# Side-chain replacements in a minibinder against an ApaG domain

A site built from strands and loops poses two chemical problems at once: exposed backbone groups need hydrogen-bond partners, while neighbouring nonpolar and charged side chains each need a suitable match. The target here, an ApaG domain from unclassified Verrucomicrobiota, presented such a site to a 75-residue minibinder. All structures and binding effects were model predictions, so experiments might show otherwise.

Target sequence: MPQKPQLLPGFTATLDRLVYDPERGAHLEKPHLFIYFITIHNKSDQALTVKGRKWVVREANGEVMILEGEGVVGSFPHLKPGEKFSYNSCHTTHGAAIAEGSYLGLTDLGEAVIAPIHSFELVPE

Starting binder: MSRVVFNRLPDGTKFIVIVDGIIYLFKPSDVNGYYDEDEGAFFIKRSEFEKLKKSGKLVKPSKIYDIPVVKVEED

Predicted structure:
Amino acid sequence: MPQKPQLLPGFTATLDRLVYDPERGAHLEKPHLFIYFITIHNKSDQALTVKGRKWVVREANGEVMILEGEGVVGSFPHLKPGEKFSYNSCHTTHGAAIAEGSYLGLTDLGEAVIAPIHSFELVPE
Amino acid sequence: MSRVVFNRLPDGTKFIVIVDGIIYLFKPSDVNGYYDEDEGAFFIKRSEFEKLKKSGKLVKPSKIYDIPVVKVEED
Repeated sequence: MPQKPQLLPGFTATLDRLVYDPERGAHLEKPHLFIYFITIHNKSDQALTVKGRKWVVREANGEVMILEGEGVVGSFPHLKPGEKFSYNSCHTTHGAAIAEGSYLGLTDLGEAVIAPIHSFELVPE
Repeated sequence: MSRVVFNRLPDGTKFIVIVDGIIYLFKPSDVNGYYDEDEGAFFIKRSEFEKLKKSGKLVKPSKIYDIPVVKVEED
């Protein structure tokens, strides 16, 4: 039976920086390019491997994009207690949107865990 | 600083590079690059970008959904 991932106190993710890039995205079908910098923290007492991420991006026009992917930036960071992994990524939109994300982990003992990131707005300036 | 060697990444991994205002999608398996933990970003040398361009391995995307941005540094 598939196991629903559990929250693990101390396994969290934070948005460190959000950049809107109007010039580089102007020629895309979805022209509003956002670059975001995220840190995944393991402040728990358990070692874990980040196995994947899920994103839900809800645009003001009603469009909803759902992405589930293995790994993070093409890797599976193994985080000992107290370790962290920082990365950047980007996403394009037609207009203003709200992004919701989470990270799936697997502890060294085999427990599935999840770290949500606080939702954030993607607002073209 | 720890480095992630691109040739150990899962198949199908894609990255974005932005050069001269142009966004390109590429496979990191086609180049040498590294991850800089302090910057929270992957880097490739200018020469690696030029190799991708010359070999026709750069693709211009129309939309981007959670794809890492790689920085280009001078050789």

In the starting model, the binder loop from S62 to V69 made backbone hydrogen bonds with target E29, C90 and T92, and binder D66 formed a salt bridge with target R53. Binder strand residues Y35 and G40 met target F85, S86 and N88.

## Y35V/I64L/V69N

Binder Y35 had rested on target F85 and S86, hydrogen-bonding to the S86 backbone. In the binder loop, I64 had touched target C90 and T92, and V69 target I35 and C90. Following these replacements, the binder was predicted to bind far less tightly than the starting design. It could not be placed reliably. Lost nonpolar contact was a plausible cause, though no single replacement could be blamed.

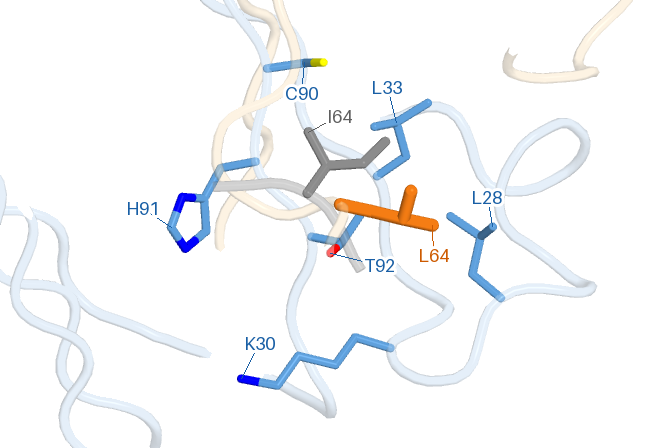
I64L laid onto the earlier pose, with the old side chain gray, the new one orange and target L28, K30, L33, C90, H91 and T92 blue. Throughout, dashed lines are the polar contacts of just the one model drawn; the text follows the consensus of the predictions, so the two can differ.

## Y35T/G40M/Y65L

Binder Y35 was replaced along with G40, which had paired with the target N88 backbone, and loop residue Y65, which had contacted target K30, M65 and H91. The modelled interaction suffered greatly, and no dependable pose emerged. Removing two aromatic rings or crowding the glycine position may have been responsible.

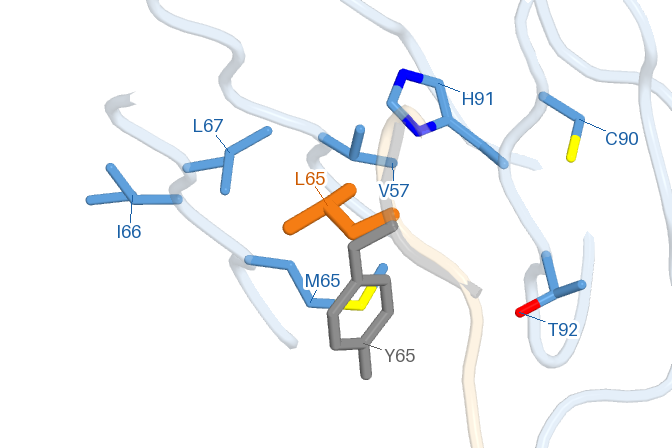
Y65L near target V57, M65, L67 and H91.

## E37D

Binder loop residue E37 had only grazed target S86. Predicted affinity after E37D was about unchanged, and the starting design was retained. Aspartate grazed the same residue, suggesting that the length of this peripheral acid mattered little.

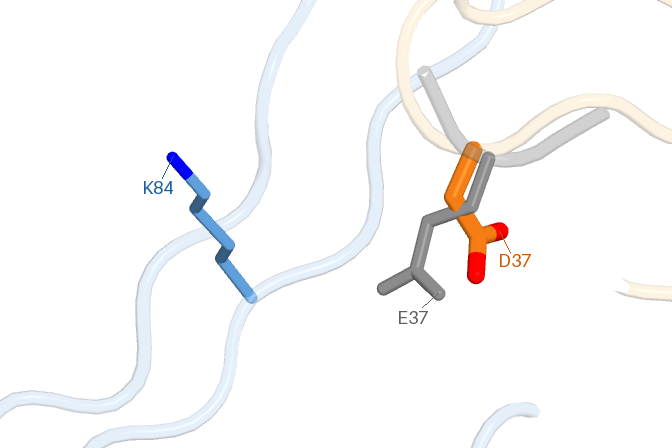
E37D with target K84.

## I64Q

Binder I64 had lain against target C90 and T92 and paired with the T92 backbone. According to the model, I64Q likely diminished binding. The mutant's placement was uncertain, but a flexible polar amide probably suited this spot less than a branched hydrocarbon did.

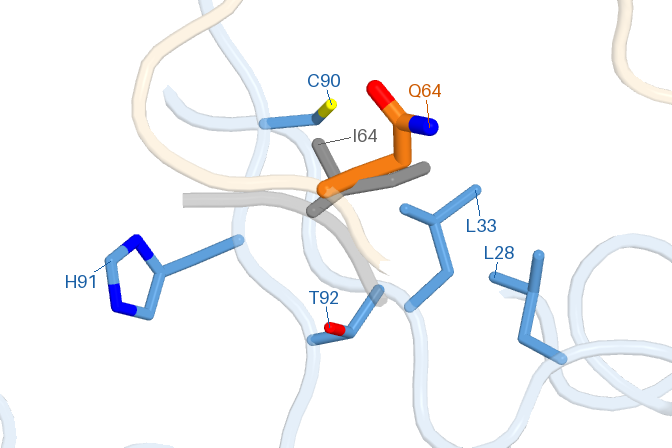
I64Q among target L28, L33, C90, H91 and T92.

## Y65Q

Binder Y65 had hydrogen-bonded to target K30 and leaned on target K30, M65 and H91. In predicted binding, Y65Q was an improvement, and it became the best design so far. Glutamine kept the contacts with target M65 and H91 while giving up K30. The ring was apparently dispensable, although the contacts did not explain the gain.

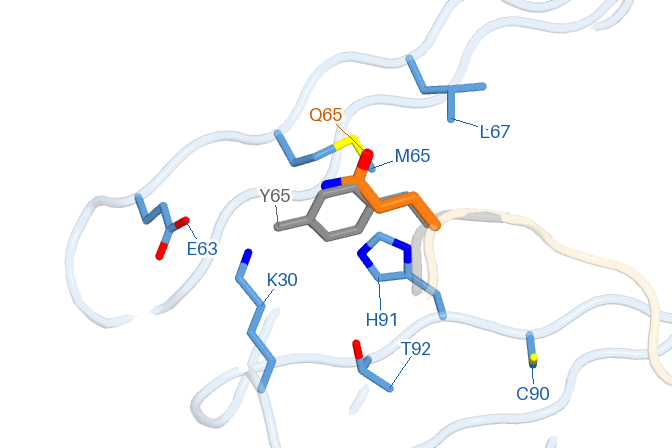
Y65Q beside target K30, M65 and H91.

## P61M

Binder loop residue P61 had made only slight contact with target L28. Following P61M, the binder was expected to bind much less tightly than the best design so far, and its position became uncertain. Proline restricts backbone rotation, so it may have held the adjoining binding loop in shape.

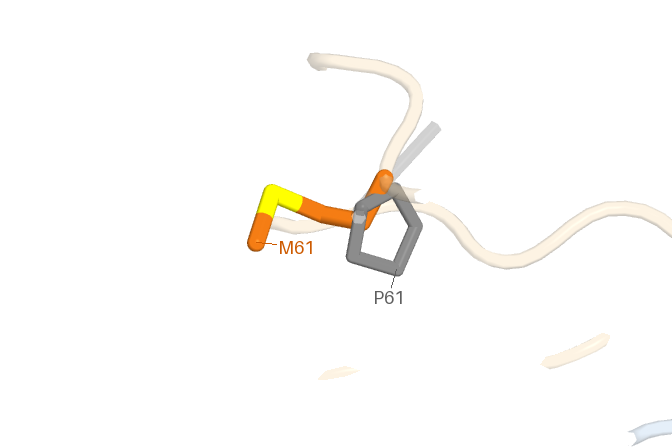
P61M, with no target residue near enough to draw.

## D38E

Binder D38, in a loop, had made no lasting contact with the target. The computed interaction benefited from D38E, which was carried forward with Y65Q. Glutamate offered the same charge with a longer reach but found no steady partner either, leaving the gain unexplained.

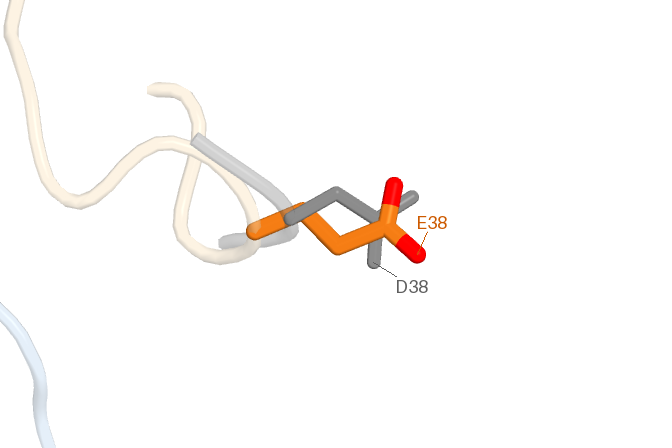
D38E, with no target residue within drawing range.

## K51R/S62K/I67L

Binder K51 had sat in the helix without a steady target partner, S62 had brushed target E29, and loop residue I67 had bonded through its backbone to target S89 and C90. Predicted affinity after these replacements was reduced. Binder L67 kept those bonds, and K62 paired with the target E29 backbone. Binder Y35 gained target Y87, while binder V4 lost target S75 and F85, a loss that may have outweighed the gains.

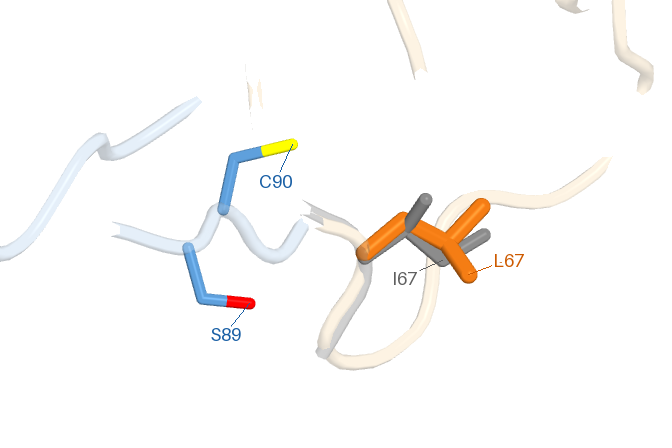
I67L alongside target S89 and C90.

## F15Q/S62H/V69T

Binder F15, in the first strand, had lightly touched target V73, as binder S62 had target E29. Binder V69 had rested on target I35 and C90. The model indicated that this mutant likely diminished binding greatly, and gave no reliable pose. Polar groups at binder positions 15 and 69 may have disturbed the fold or the interface.

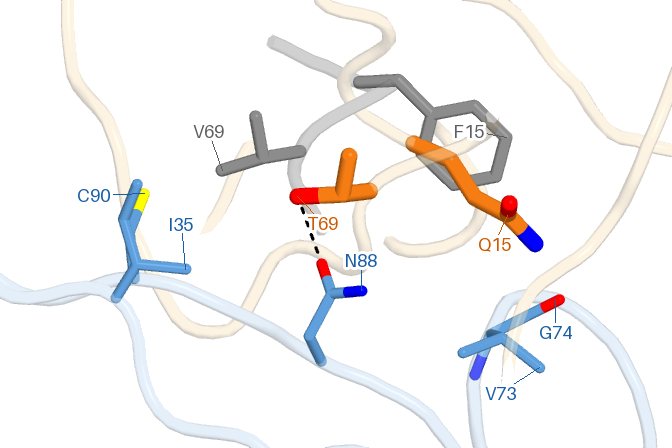
V69T and F15Q with target I35, V73, G74, N88 and C90.

## I67L

Binder I67, whose backbone had bonded to target S89 and C90, was now replaced alone. In predicted binding, I67L was an improvement over the best design so far, and it joined Y65Q and D38E. Its backbone bonds persisted, although binder D66 lost one to target S89. Binder R3 gained a hydrogen bond to the target H78 backbone, and binder I23 reached target L33. Leucine may have let the binder settle differently. The earlier loss with K51R/S62K/I67L therefore probably involved K51R or S62K.

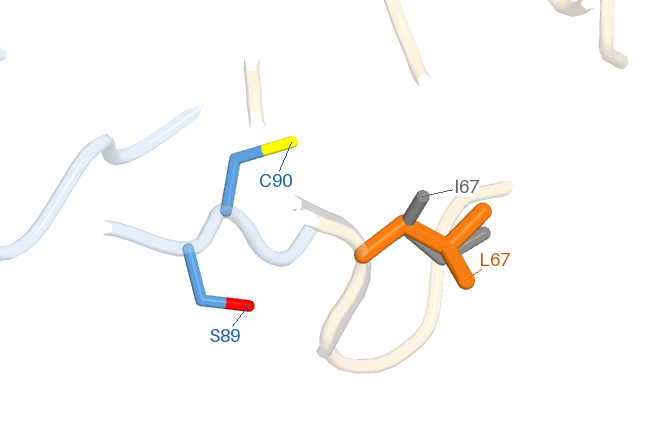
I67L next to target S89 and C90.

## I23D/Y35F/L67Y

Binder I23, in the second strand, had touched target R24 and L33. Binder Y35 had met target F85 and S86, and binder L67 target S89 and C90. Following these replacements, the binder was predicted to bind far less tightly. Binder D23 traded its packing for a salt bridge with target R24, F35 gained target V73 but lost the S86 hydrogen bond, and binder Y67 kept the backbone bonds. Binder R3 lost its links to target H78, E83 and K84. The new salt bridge apparently could not repay these losses.

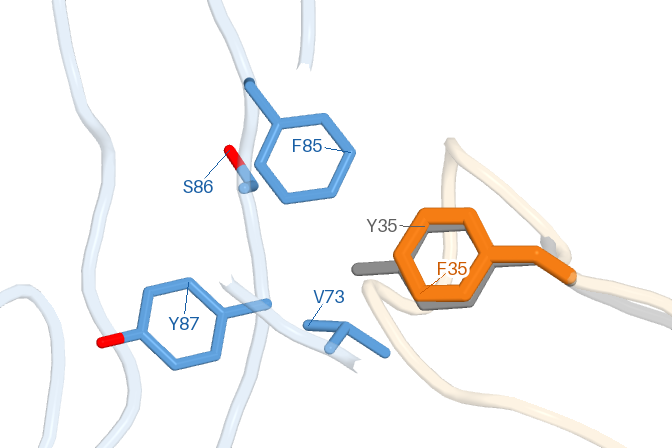
Y35F with target V73, F85, S86 and Y87.

## I18D/G21Q/Q65Y

Binder strand residue I18 had lain against target R24, which binder loop residue G21 skimmed. Binder Q65 had touched target M65 and H91. The predicted interaction suffered heavily. Binder D18 added a salt bridge to target R24, Q21 remained marginal, and Y65 regained target K30, but binder R3 lost the same polar links. Undoing the favourable Y65Q probably contributed.

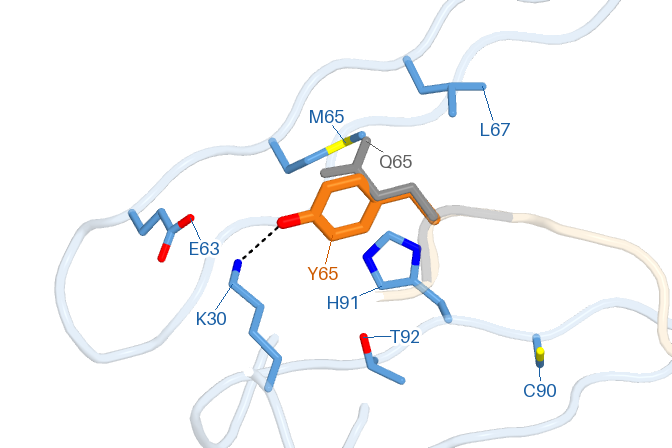
Q65Y beside target K30, M65 and H91.

## E39I/F42Y/I64V

Binder loop residue E39 had grazed target F37, strand residue F42 had met target V73, and I64 had rested on target C90 and T92. Computed affinity after these replacements was sharply reduced. Binder I39 stayed peripheral, Y42 added a hydrogen bond to the target V73 backbone, and V64 exchanged target C90 for L28 and lost some backbone bonding. Binder R3 again lost its polar links, which may have mattered more than the new contacts.

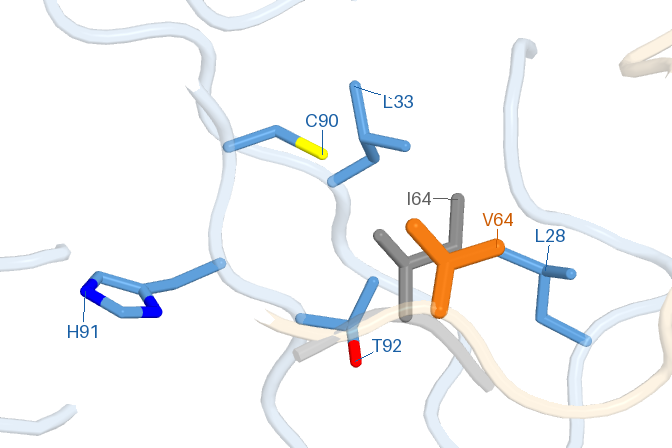
I64V among target L28, L33, C90, H91 and T92.

## I18F

Binder I18 had leaned on target R24. From the model's account, I18F likely diminished binding by a wide margin. The ring reached target L33 and I35 as well as R24, and other nonpolar contacts appeared, yet binder R3 lost its bonds to target H78, E83 and K84. The extra bulk may have shifted the binder, adding local packing at the expense of polar contacts elsewhere.

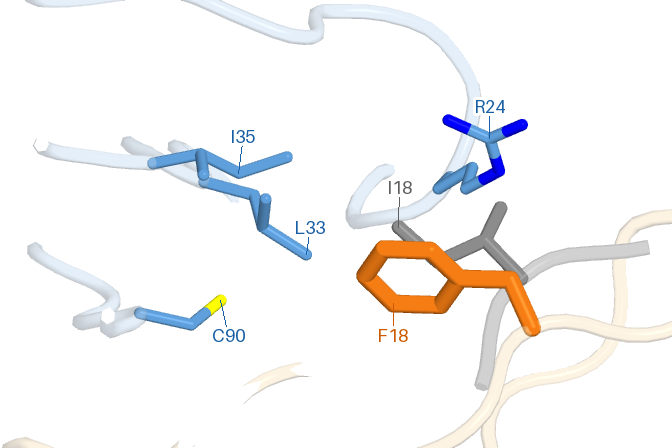
I18F near target R24, L33, I35 and C90.

## R8N

Binder loop residue R8 had lacked a steady target partner. In modelled binding, R8N was a step backward. Asparagine brushed target G74 and binder D66 gained a backbone bond to target R53, while binder R3 lost its polar links. An indirect effect through loop shape or charge seemed plausible.

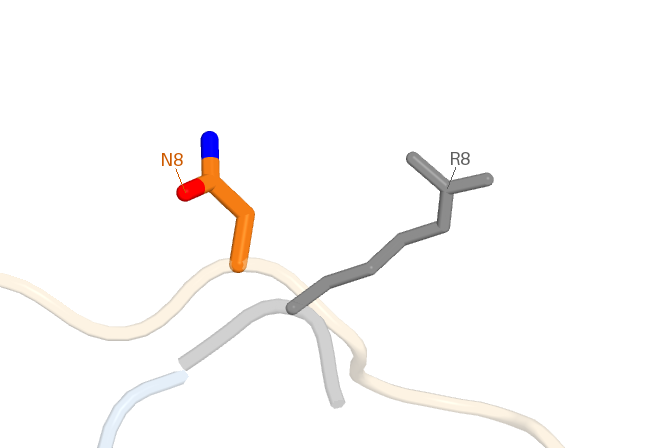
R8N, with no target residue close enough to show.

## A41Q/I64V/K71E

Of the two binder strand residues, A41 had scarcely reached target N88 and K71 had made no steady contact. Binder I64 had packed against target C90 and T92. Following these replacements, the binder was predicted to bind more tightly, and all three were kept. Binder Q41 lay against target F37, V64 met target L28 and T92, and E71 remained free. Binder F42 gained target N88, and Q65 hydrogen-bonded to target H91.

Binder V4 lost target V73 and S75, and R3 lost target K84 but held H78 and E83. The F37 contact may have helped, though no replacement was isolated. Since I64V had also appeared in a much poorer mutant, its own effect remained unclear.

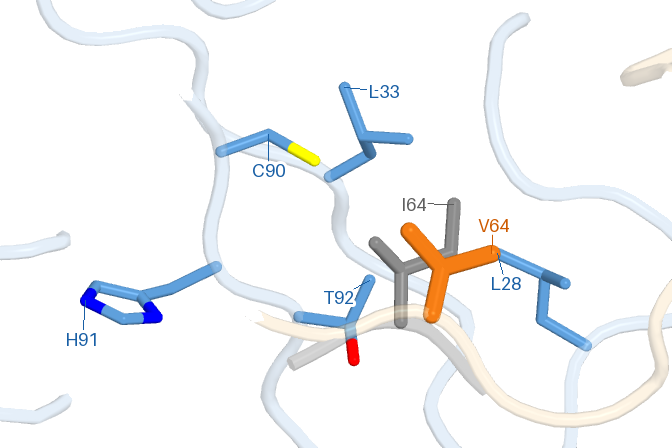
I64V with target L28, L33, C90, H91 and T92.

## L9A/I18F/P28M

In the binder's loops, L9 had covered target G74 and P28 had lacked a steady partner. Binder I18 had touched target R24. The computed interaction suffered severely. Binder A9 lost target G74, F18 met only target R24, and M28 skimmed target V73. Binder Q65 gained packing, but R3 let go of target H78, E83 and F85. I18F was a likely contributor, given its result alone.

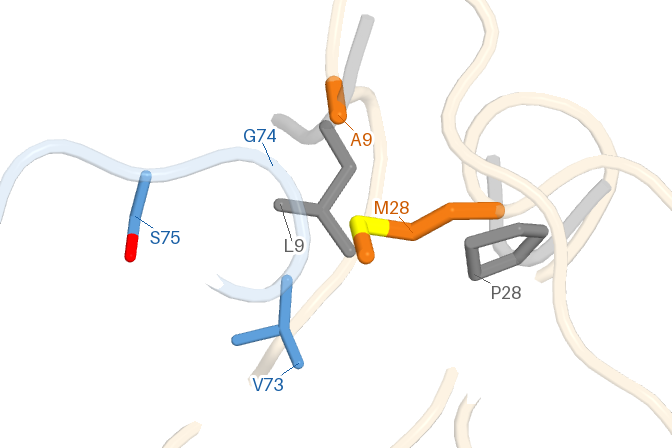
L9A and P28M near target V73, G74 and S75.

## E37P

Binder E37 had remained in glancing contact with target S86. Predicted affinity after E37P was reduced. Proline made the same slight contact, while binder R3 lost target H78, E83 and F85. Because aspartate had been tolerated earlier, the cost may have come from removing the charge or constraining the loop.

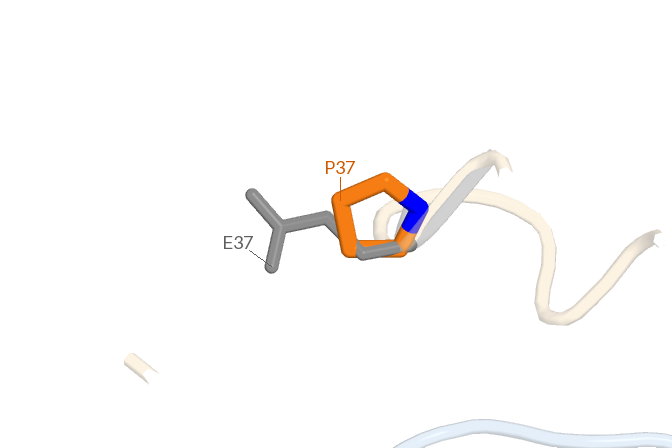
E37P, with no target residue near enough to include.

## D38E/A41Q/I64V/Y65Q/I67L/K71E

The best design overall carried these six replacements and was predicted to bind far better than the start.

Final binder: MSRVVFNRLPDGTKFIVIVDGIIYLFKPSDVNGYYDEEEGQFFIKRSEFEKLKKSGKLVKPSKVQDLPVVEVEED

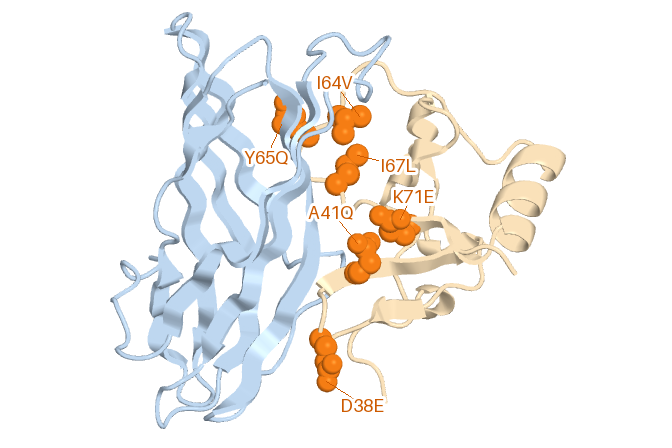
The final complex, with the target pale blue, the binder pale orange and side chains that differ from the start as orange spheres.

## What the predictions favoured

The predictions favoured backbone pairing of binder G40 with target N88, S62 with target E29, and binder D66 and L67 with target C90. The acid of binder D66 also engaged target R53, Y36 and S89, though it was never varied. Single replacements favoured leucine over isoleucine at binder position 67, glutamine over tyrosine at 65, proline at 61, arginine at 8 and glutamate at 38. Position 37 accepted either acid.

Modest aliphatic side chains supplied much of the packing: binder V64 on target L28 and T92, V69 on target I35 and C90, I18 on target R24, I23 on target L28, and L9 on target G74. Binder Y35, Q41 and F42 covered target F85, F37 and V73, respectively. The links from binder R3 to target H78 and E83 vanished in many weaker mutants and appeared worth preserving, although R3 was not tested directly.

The models disfavoured phenylalanine at binder position 18, glutamine at 64, methionine at 61, asparagine at 8 and proline at 37. Evidence from combined replacements, and thus less certain, also argued against replacing binder Y35, making position 69 polar, or exchanging the isoleucines facing target R24 for acids.